# Fitting a nanobody to a mixed surface on RsfS

A surface that mixes greasy and acidic side chains poses an awkward problem: a binder has to cover the hydrophobic groups without stranding the neighbouring carboxylates away from water. This site on the ribosomal silencing factor RsfS, from Bifidobacteriaceae, presented that mixture across its strands and adjoining loops. All structures and binding effects described here were computed, not measured.

Target sequence: MAALESSVNAIRIAAAAADRLKATNCQAFDVSNLLGITDAMLIVSASNERQVLAVSEEIEKDLYLKDNKRKPISREGLELAQWVLLDFGDFVIHIMHEEAREFYRLERLWNDCPAIDLQLPEHSEDDEHSDDGDDGNNSDDGDYGYDAQNGDQESER

Starting nanobody: QVQLVESGGGLVRTGGSLRLSCAASGSTFGFPRMKWYRQAPGLQREWIATIYSNGKVNYASSVEGRFTGSRENEETVYLYLNNLEPEDTAVYYCEVINLYLLESYWGQGTQVTVSS

In silico complex, binder last:
């Protein structure tokens, strides 16, 4: 079973917003085989609490402007800004302080779920710091994806 | 570890009302979504309502207007059952969902019996 196209499109809009604000380690997973919970999950990292809040605001703004005025059903974690959860129903978005991301390692729980290609622009060809790509001798983080096996569950929303 | 306790069931006459409670504990992250279901004898479990962390509630059409869900806090929700009919006789279950880990947990249920 695969996530709805509308959920994947929304996740890509959200990831682009996060990337524009320099969020890191952006990963998304098709979790639709966890029936009755949600279709897709995006996880992004930010280096400090202010950036966590800024990324969450930019994501909400972009989804409202670019995805049919979509608003989250609920928001959690804004007070401490260590782990913000935006619940949109058919997908969820985690904006995590790097320390929380490293401590919980959420993406490892989803290694068996299909990864969603976020279609973000490559950074190694921009005016930013050197990433992996056409920069010759430097070594940057490479691209990687996850392959995943989903559990079968059935529930109602 | 997560624990759920449903309560508030009982025997009531047609047209009566009950308040069901679900209290969940044992999670560091809380429970952003809590749901109510029911299962009548011989039937499959039926979704009734989803109560979100901000108190918003979505209802199944079969109960909308008669049942009201509410959230007291991150760990406790209620389901108010009004204008009960014999067809509402069922075991009512609470499901709590941890959206941080995509996990769900179920209680043991509470019996509601509506007599004519």
């Amino acid at each position: 079973m695969a996530a709805l196209e509308s959920s994947v499109n929304a996740i890509r809009i959200a990831a682009a917003a996060a990337d524009r604000l320099k969020a890191t380690n952006c990963q998304a997973f098709d979790v639709s085989n966890l029936l009755g919970i949600t279709d897709a999950m995006l996880i992004v990292s930010a280096s400090n609490e202010r950036q966590v809040l800024a990324v969450s605001e930019e994501i909400e703004k972009d989804l409202y402007l670019k995805d049919n005025k979509r608003k989250p059903i609920s928001r959690e974690g804004l007070e401490l800004a260590q782990w913000v959860l935006l619940d949109f129903g058919d997908f969820v978005i985690h904006i995590m302080h790097e320390e929380a991301r490293e401590f919980y390692r959420l993406e490892r729980l989803w290694n068996d779920c299909p990864a969603i290609d976020l279609q973000l622009p490559e950074h190694s060809e921009d005016d930013e710091h050197s990433d992996d790509g056409d920069d010759g001798n430097n070594s940057d983080d490479g691209d990687y994806g996850y392959d995943a096996q989903n559990g079968d569950q059935e529930s109602e929303r | 570890q997560v624990q759920l306790v449903e309560s508030g069931g009982g025997l009531v006459r047609t047209g009566g009302s009950l308040r069901l409670s679900c209290a969940a504990s044992g999670s560091t992250f809380g429970f952003p979504r809590m749901k109510w279901y029911r299962q009548a004898p011989g039937l499959q479990r039926e979704w009734i309502a989803t109560i979100y962390s901000n108190g918003k509630v979505n209802y199944a059409s079969s109960v909308e207007g008669r049942f009201t869900g509410s959230r007291e806090n991150e760990e406790t929700v209620y389901l108010y059952l009004n204008n009960l009919e014999p067809e509402d006789t069922a075991v009512y279950y609470c499901e709590v969902i941890n959206l941080y880990l995509l996990e769900s947990y179920w209680g043991q249920g509470t019996q509601v019996t509506v007599s004519s």

Numbering runs sequentially along each chain, without an antibody scheme. All edits were to the nanobody, and each trial was compared with the best design so far, called the reference.

## 1. F29→Y/Y100→H

F29 in CDR1 rested against target W83 and Y104, while Y100 in CDR3 touched target W83 and L85. Predicted binding was weaker. The variant could not be placed reliably, leaving the effect of each ring change unclear.

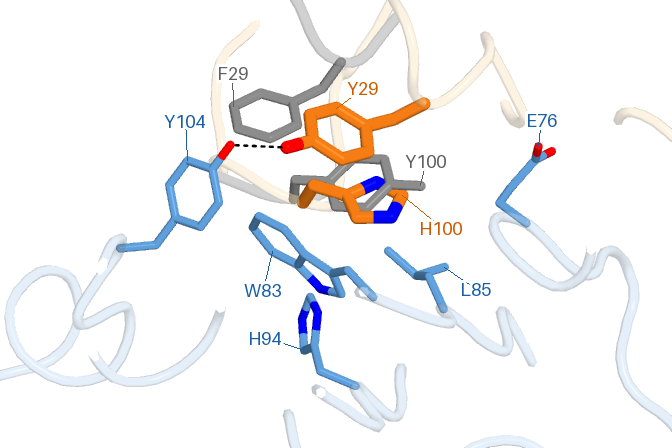
F29→Y and Y100→H near target W83, L85 and Y104, with old side chains gray, new ones orange and target residues blue. These views use one predicted model apiece and draw its polar contacts as dashes; the text goes by what most predictions agree on, which may be fewer bonds.

## 2. F29→Y/S53→K/Y100→H

The same ring changes came with an edit to CDR2's S53, which hydrogen-bonded to target S74 and E76. Predicted binding was about unchanged, and the starting design remained the reference.

In a shifted pose, K53 formed a salt bridge with target E76, H100 lay against target E76, W83 and L85, and Y29 only grazed the surface. Lysine was the sole difference from trial 1, so its charge pairing plausibly offset the cost of the other edits.

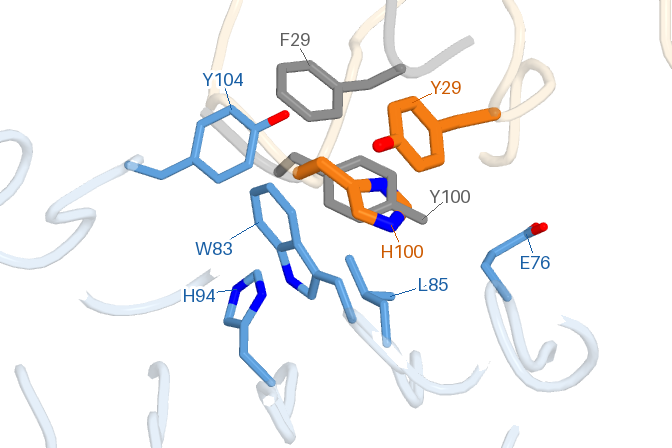
F29→Y and Y100→H beside target E76, W83 and L85.

## 3. P32→L/R33→T/N54→Y

In CDR1, P32 touched target E76 and L85, while R33 paired with target D87 and hydrogen-bonded to the backbone of target I37 and G89. CDR2's N54 bonded to the backbone of target I73. This variant was expected to be a weaker binder. No dependable pose emerged. Losing arginine's polar network was a plausible cause, though the edits could not be separated.

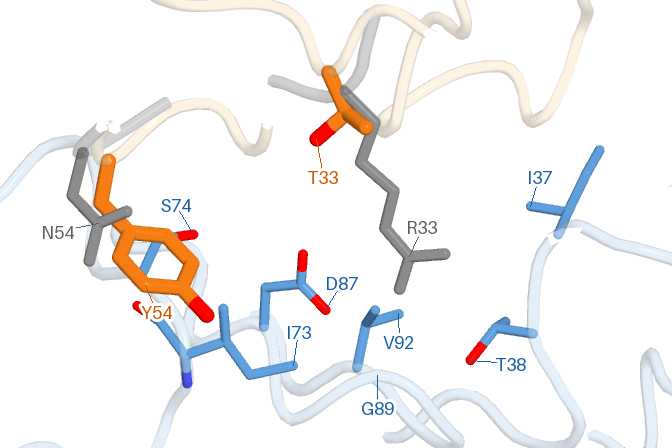
R33→T and N54→Y, overlaid on the reference pose near target I37, I73, D87 and G89.

## 4. Y52→N/I97→V

Y52 in CDR2 leaned on target I73, and I97 in CDR3 on target I37. The pair weakened predicted binding. The binding geometry was uncertain, but both replacements were smaller and may have covered those isoleucines less well.

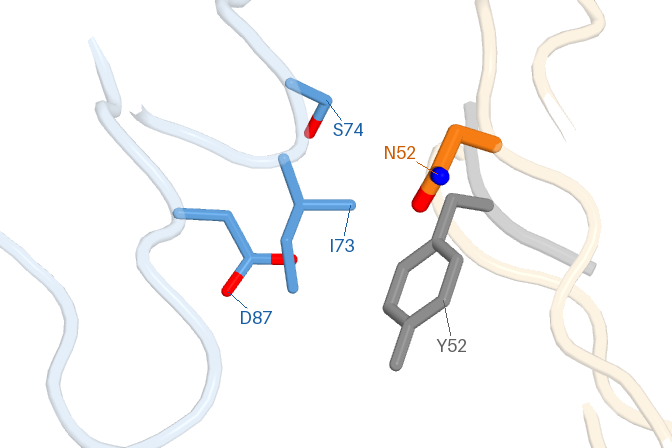
Y52→N near target I73, S74 and D87.

## 5. P32→N/Y100→F

P32 sat against target E76 and L85, and Y100 against target W83 and L85. Predicted binding became far stronger, making this the new reference.

The pose shifted, with N32 hydrogen-bonding to target E76 and F100 touching target E76, W83 and L85. The nanobody's framework E74 also no longer sat near the like-charged target E76. Asparagine can donate hydrogen bonds where proline cannot, so a better environment for that carboxylate probably helped, although neither edit was tested alone.

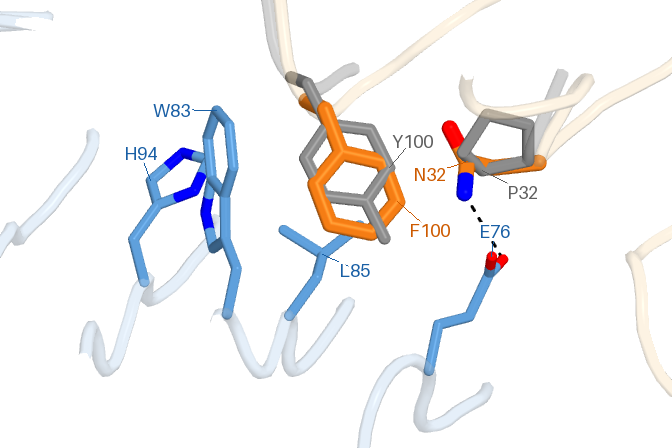
P32→N and Y100→F with target E76, W83 and L85.

## 6. I97→F/L101→P/L102→F

Within CDR3, I97 contacted target I37, L101 brushed target W83, L106 and W110, and L102 nestled among target V31, L35, M41 and W110. The result was expected to be a much weaker binder. No trustworthy placement was found. The larger rings may have crowded this patch, or proline may have reshaped the loop.

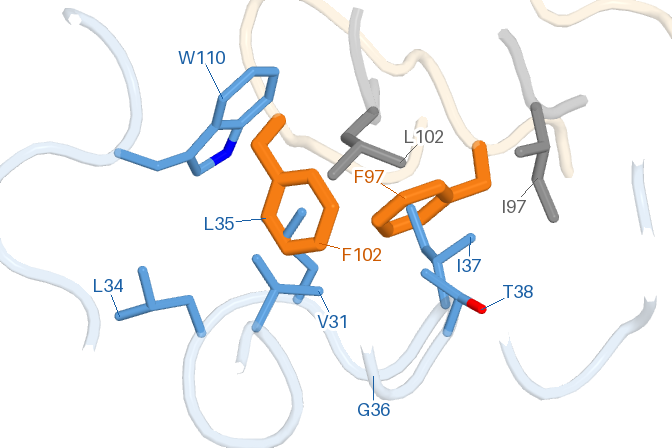
I97→F and L102→F on the reference pose, near target V31, L35, I37 and W110.

## 7. N32→Y/Y52→F

N32 supplied a hydrogen bond to target E76, and Y52 covered target I73. Predicted binding was far weaker, with no reliable structure to inspect. Phenylalanine kept the ring at 52, making the added bulk at 32 the likelier, though unproven, cause.

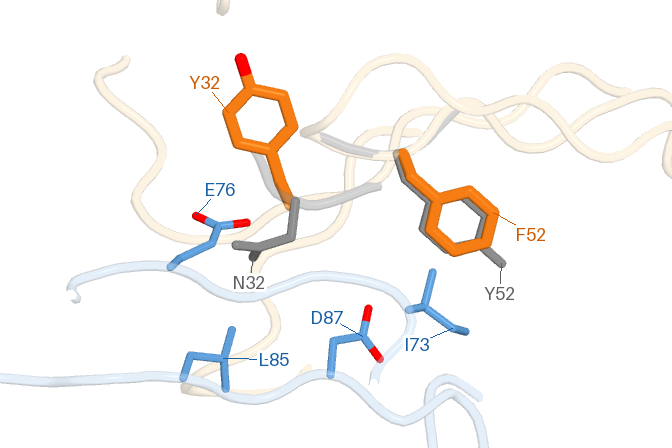
N32→Y and Y52→F on the reference pose, beside target I73, E76 and L85.

## 8. F100→M/E103→Y

F100 touched target E76, W83 and L85, whereas E103, also in CDR3, had no steady partner. Predicted binding stayed roughly level, and neither edit was kept.

The nanobody moved, leaving M100 against target W83 and Y103 skimming target L35 and I37. A flexible hydrophobic chain seemed tolerable at 100, though the edits could have offset each other.

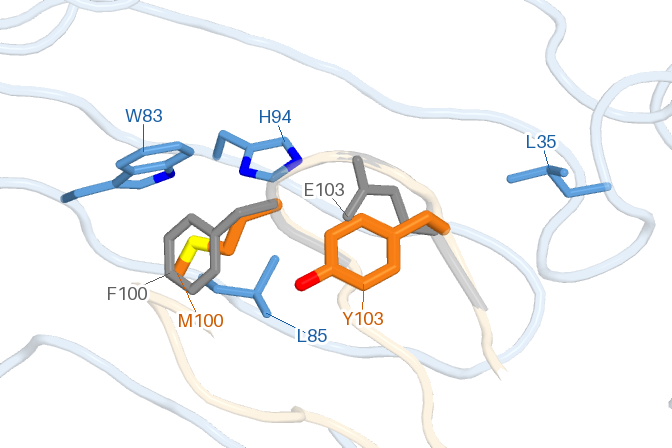
F100→M and E103→Y near target L35, W83 and L85, with the old binder laid onto the new pose.

## 9. R33→S/Y52→L/L102→M

R33 linked target D87 with the target's loop backbone, Y52 met target I73, and L102 occupied the patch by target W110. A much weaker binder was predicted, and its pose was unresolved. Serine was probably too short to replace arginine's bonds, though altered packing could also have contributed.

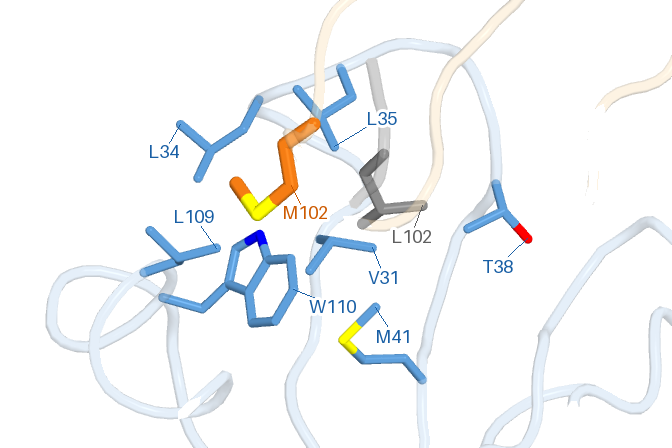
L102→M on the reference pose, among target V31, L35, M41 and W110.

## 10. F29→L/R33→F

F29 lay against target W83 and Y104, and R33 engaged target I37, D87 and G89. These edits left predicted binding far weaker. Contacts could not be assigned, but phenylalanine has neither charge nor a side-chain hydrogen-bond donor, so it probably left arginine's partners unsatisfied.

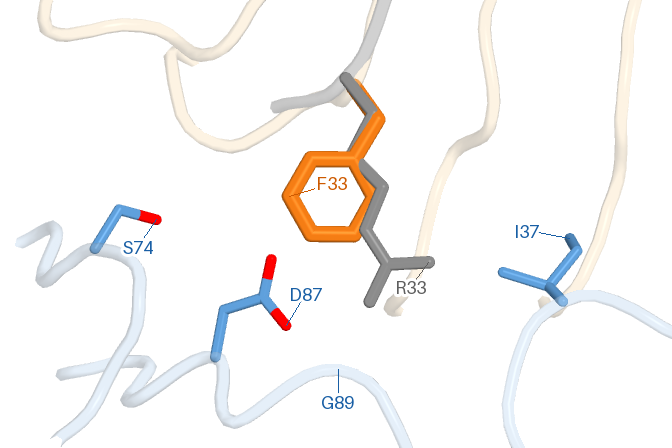
R33→F on the reference pose, facing target I37, D87 and G89.

## 11. R33→I/S53→P/L101→R

R33 held its salt bridge and backbone bonds, S53 bonded to target E76, and L101 lightly touched hydrophobic target residues. The variant was expected to bind much more weakly. It gave no credible pose. Removing polar partners from both target D87 and E76 may have hurt, as might placing a charge beside greasy residues.

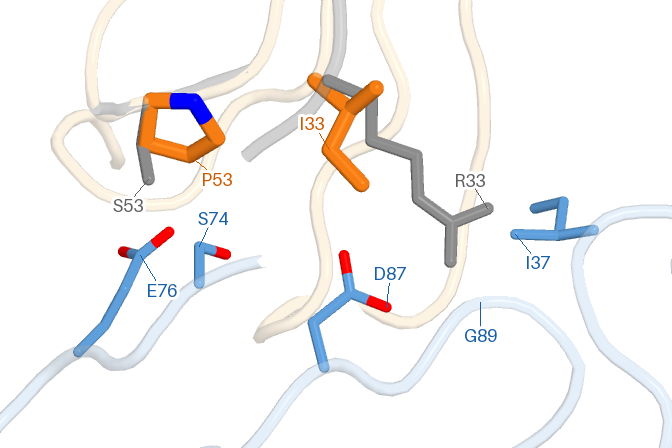
R33→I and S53→P on the reference pose, near target I37, E76 and D87.

## 12. R33→K/L99→E

R33 bonded to target I37, D87 and G89, while CDR3's L99 covered target L85, D87 and V92. Predicted binding weakened.

In the shifted pose, K33 kept the salt bridge but lost the backbone bonds, and N32 lost its bond to target E76. E99 still touched target L85 but brought a negative charge close to target D87. Repulsion and missing hydrogen bonds probably both mattered.

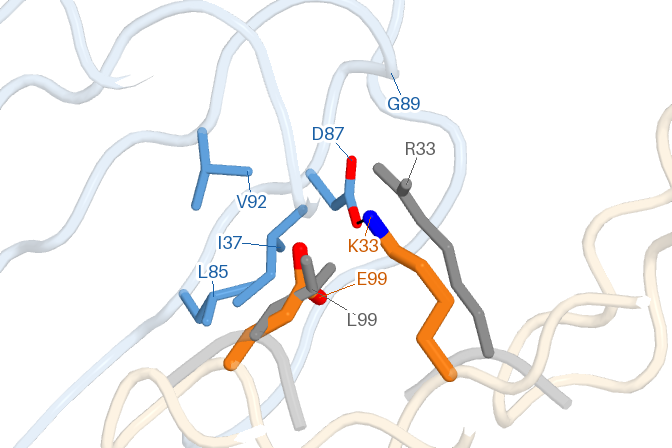
R33→K and L99→E around target I37, L85, D87 and G89.

## 13. F100→H

F100 rested on target E76, W83 and L85. With this edit alone, predicted binding was stronger, and the variant became the reference.

The pose adjusted, and H100 retained contact with target W83 and L85. A smaller, polar ring may have suited this hydrophobic patch beside an acid, but no new bond explained the gain. Histidine had also appeared in trial 1, a reminder that a combined result need not describe each edit.

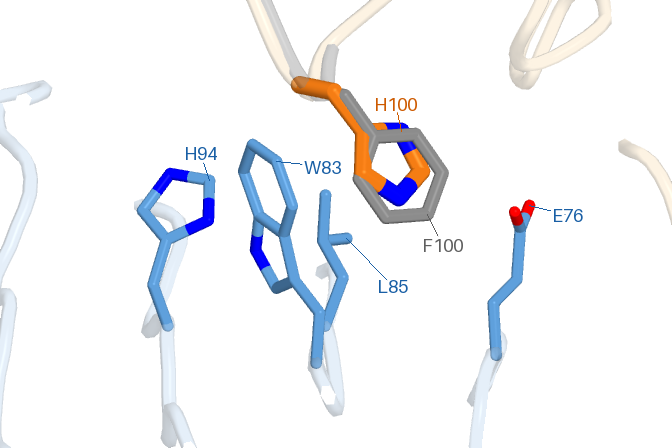
F100→H by target E76, W83 and L85, with the old binder laid onto the new pose.

## 14. F29→Y/S53→K/L101→P

F29 contacted target W83 and Y104, S53 bonded to target E76, and L101 grazed target L106, L109 and W110. This design was expected to be a stronger binder, and all three edits were carried forward.

As the pose shifted, Y29 hydrogen-bonded to target E79 and the backbone of target G77. K53 formed a salt bridge with target E76, which also gained a hydrogen bond from H100, and P101 settled against target W83. These gains apparently outweighed losses such as N54's backbone bond to target I73. Y29 and K53 had brought no net gain in trial 2, suggesting that N32, P101 or both made the difference.

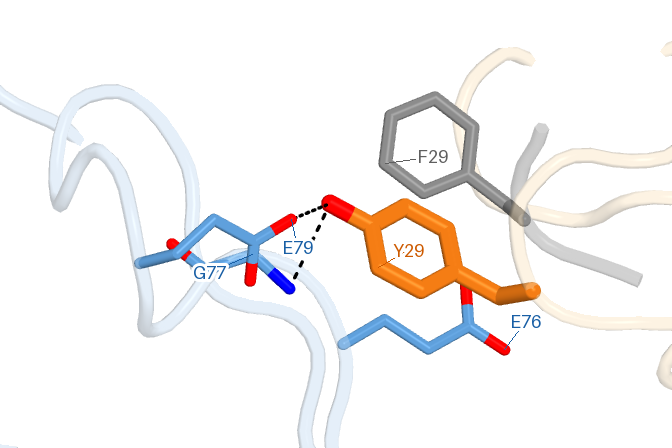
F29→Y beside target E76, G77 and E79, with the old binder laid onto the new pose.

## 15. R33→K

R33 paired with target D87, lay against target I37 and bonded to the backbone of target I37 and G89. Predicted binding was far weaker, so arginine stayed.

K33 retained only the contacts with target I37, and Y29 lost its hydrogen bonds to target G77 and E79. Positive charge alone seemed insufficient: arginine's broad guanidinium group could probably bridge partners that lysine's single amine could not reach together.

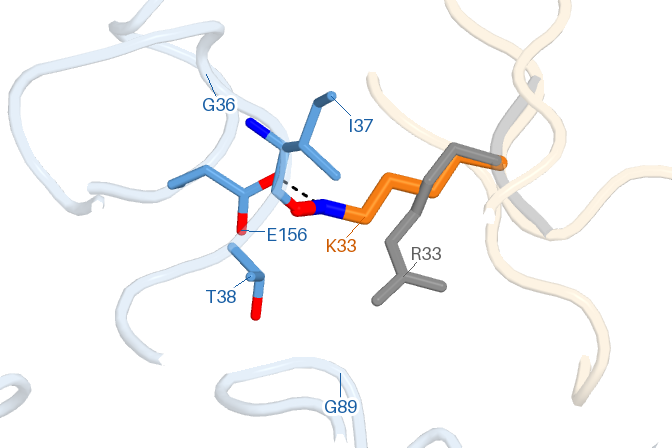
R33→K near target G36, I37 and G89, with the old binder laid onto the new pose.

## What this target wants

The best design came from trial 14 and carried F29→Y/P32→N/S53→K/Y100→H/L101→P. Its predicted binding was far stronger than the starting nanobody's, with a confidently modelled interface.

Final sequence: QVQLVESGGGLVRTGGSLRLSCAASGSTYGFNRMKWYRQAPGLQREWIATIYKNGKVNYASSVEGRFTGSRENEETVYLYLNNLEPEDTAVYYCEVINLHPLESYWGQGTQVTVSS

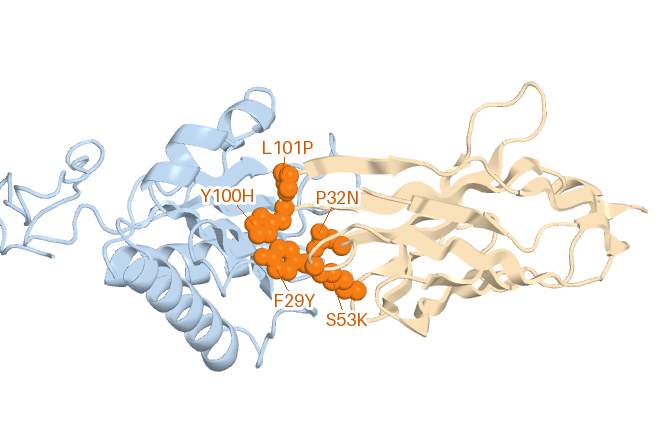
The final complex, with the target pale blue, the binder pale orange and side chains changed from the start as orange spheres.

The predictions favored arginine at binder position 33, spanning target D87 and the nearby loop backbone. They also favored surrounding target E76 with donors and positive charge from N32, K53 and H100, while Y29 reached target G77 and E79. Hydrophobic cover completed the interface: Y52 on target I73, I97 on target I37, L99 on target L85, H100 and P101 on target W83, and L102 on target W110.

The predictions argued most clearly against replacing R33, even with lysine. More tentatively, because these edits came in combinations, they disfavored an acid at binder position 99, bulky residues at 32, and larger rings at 97 and 102.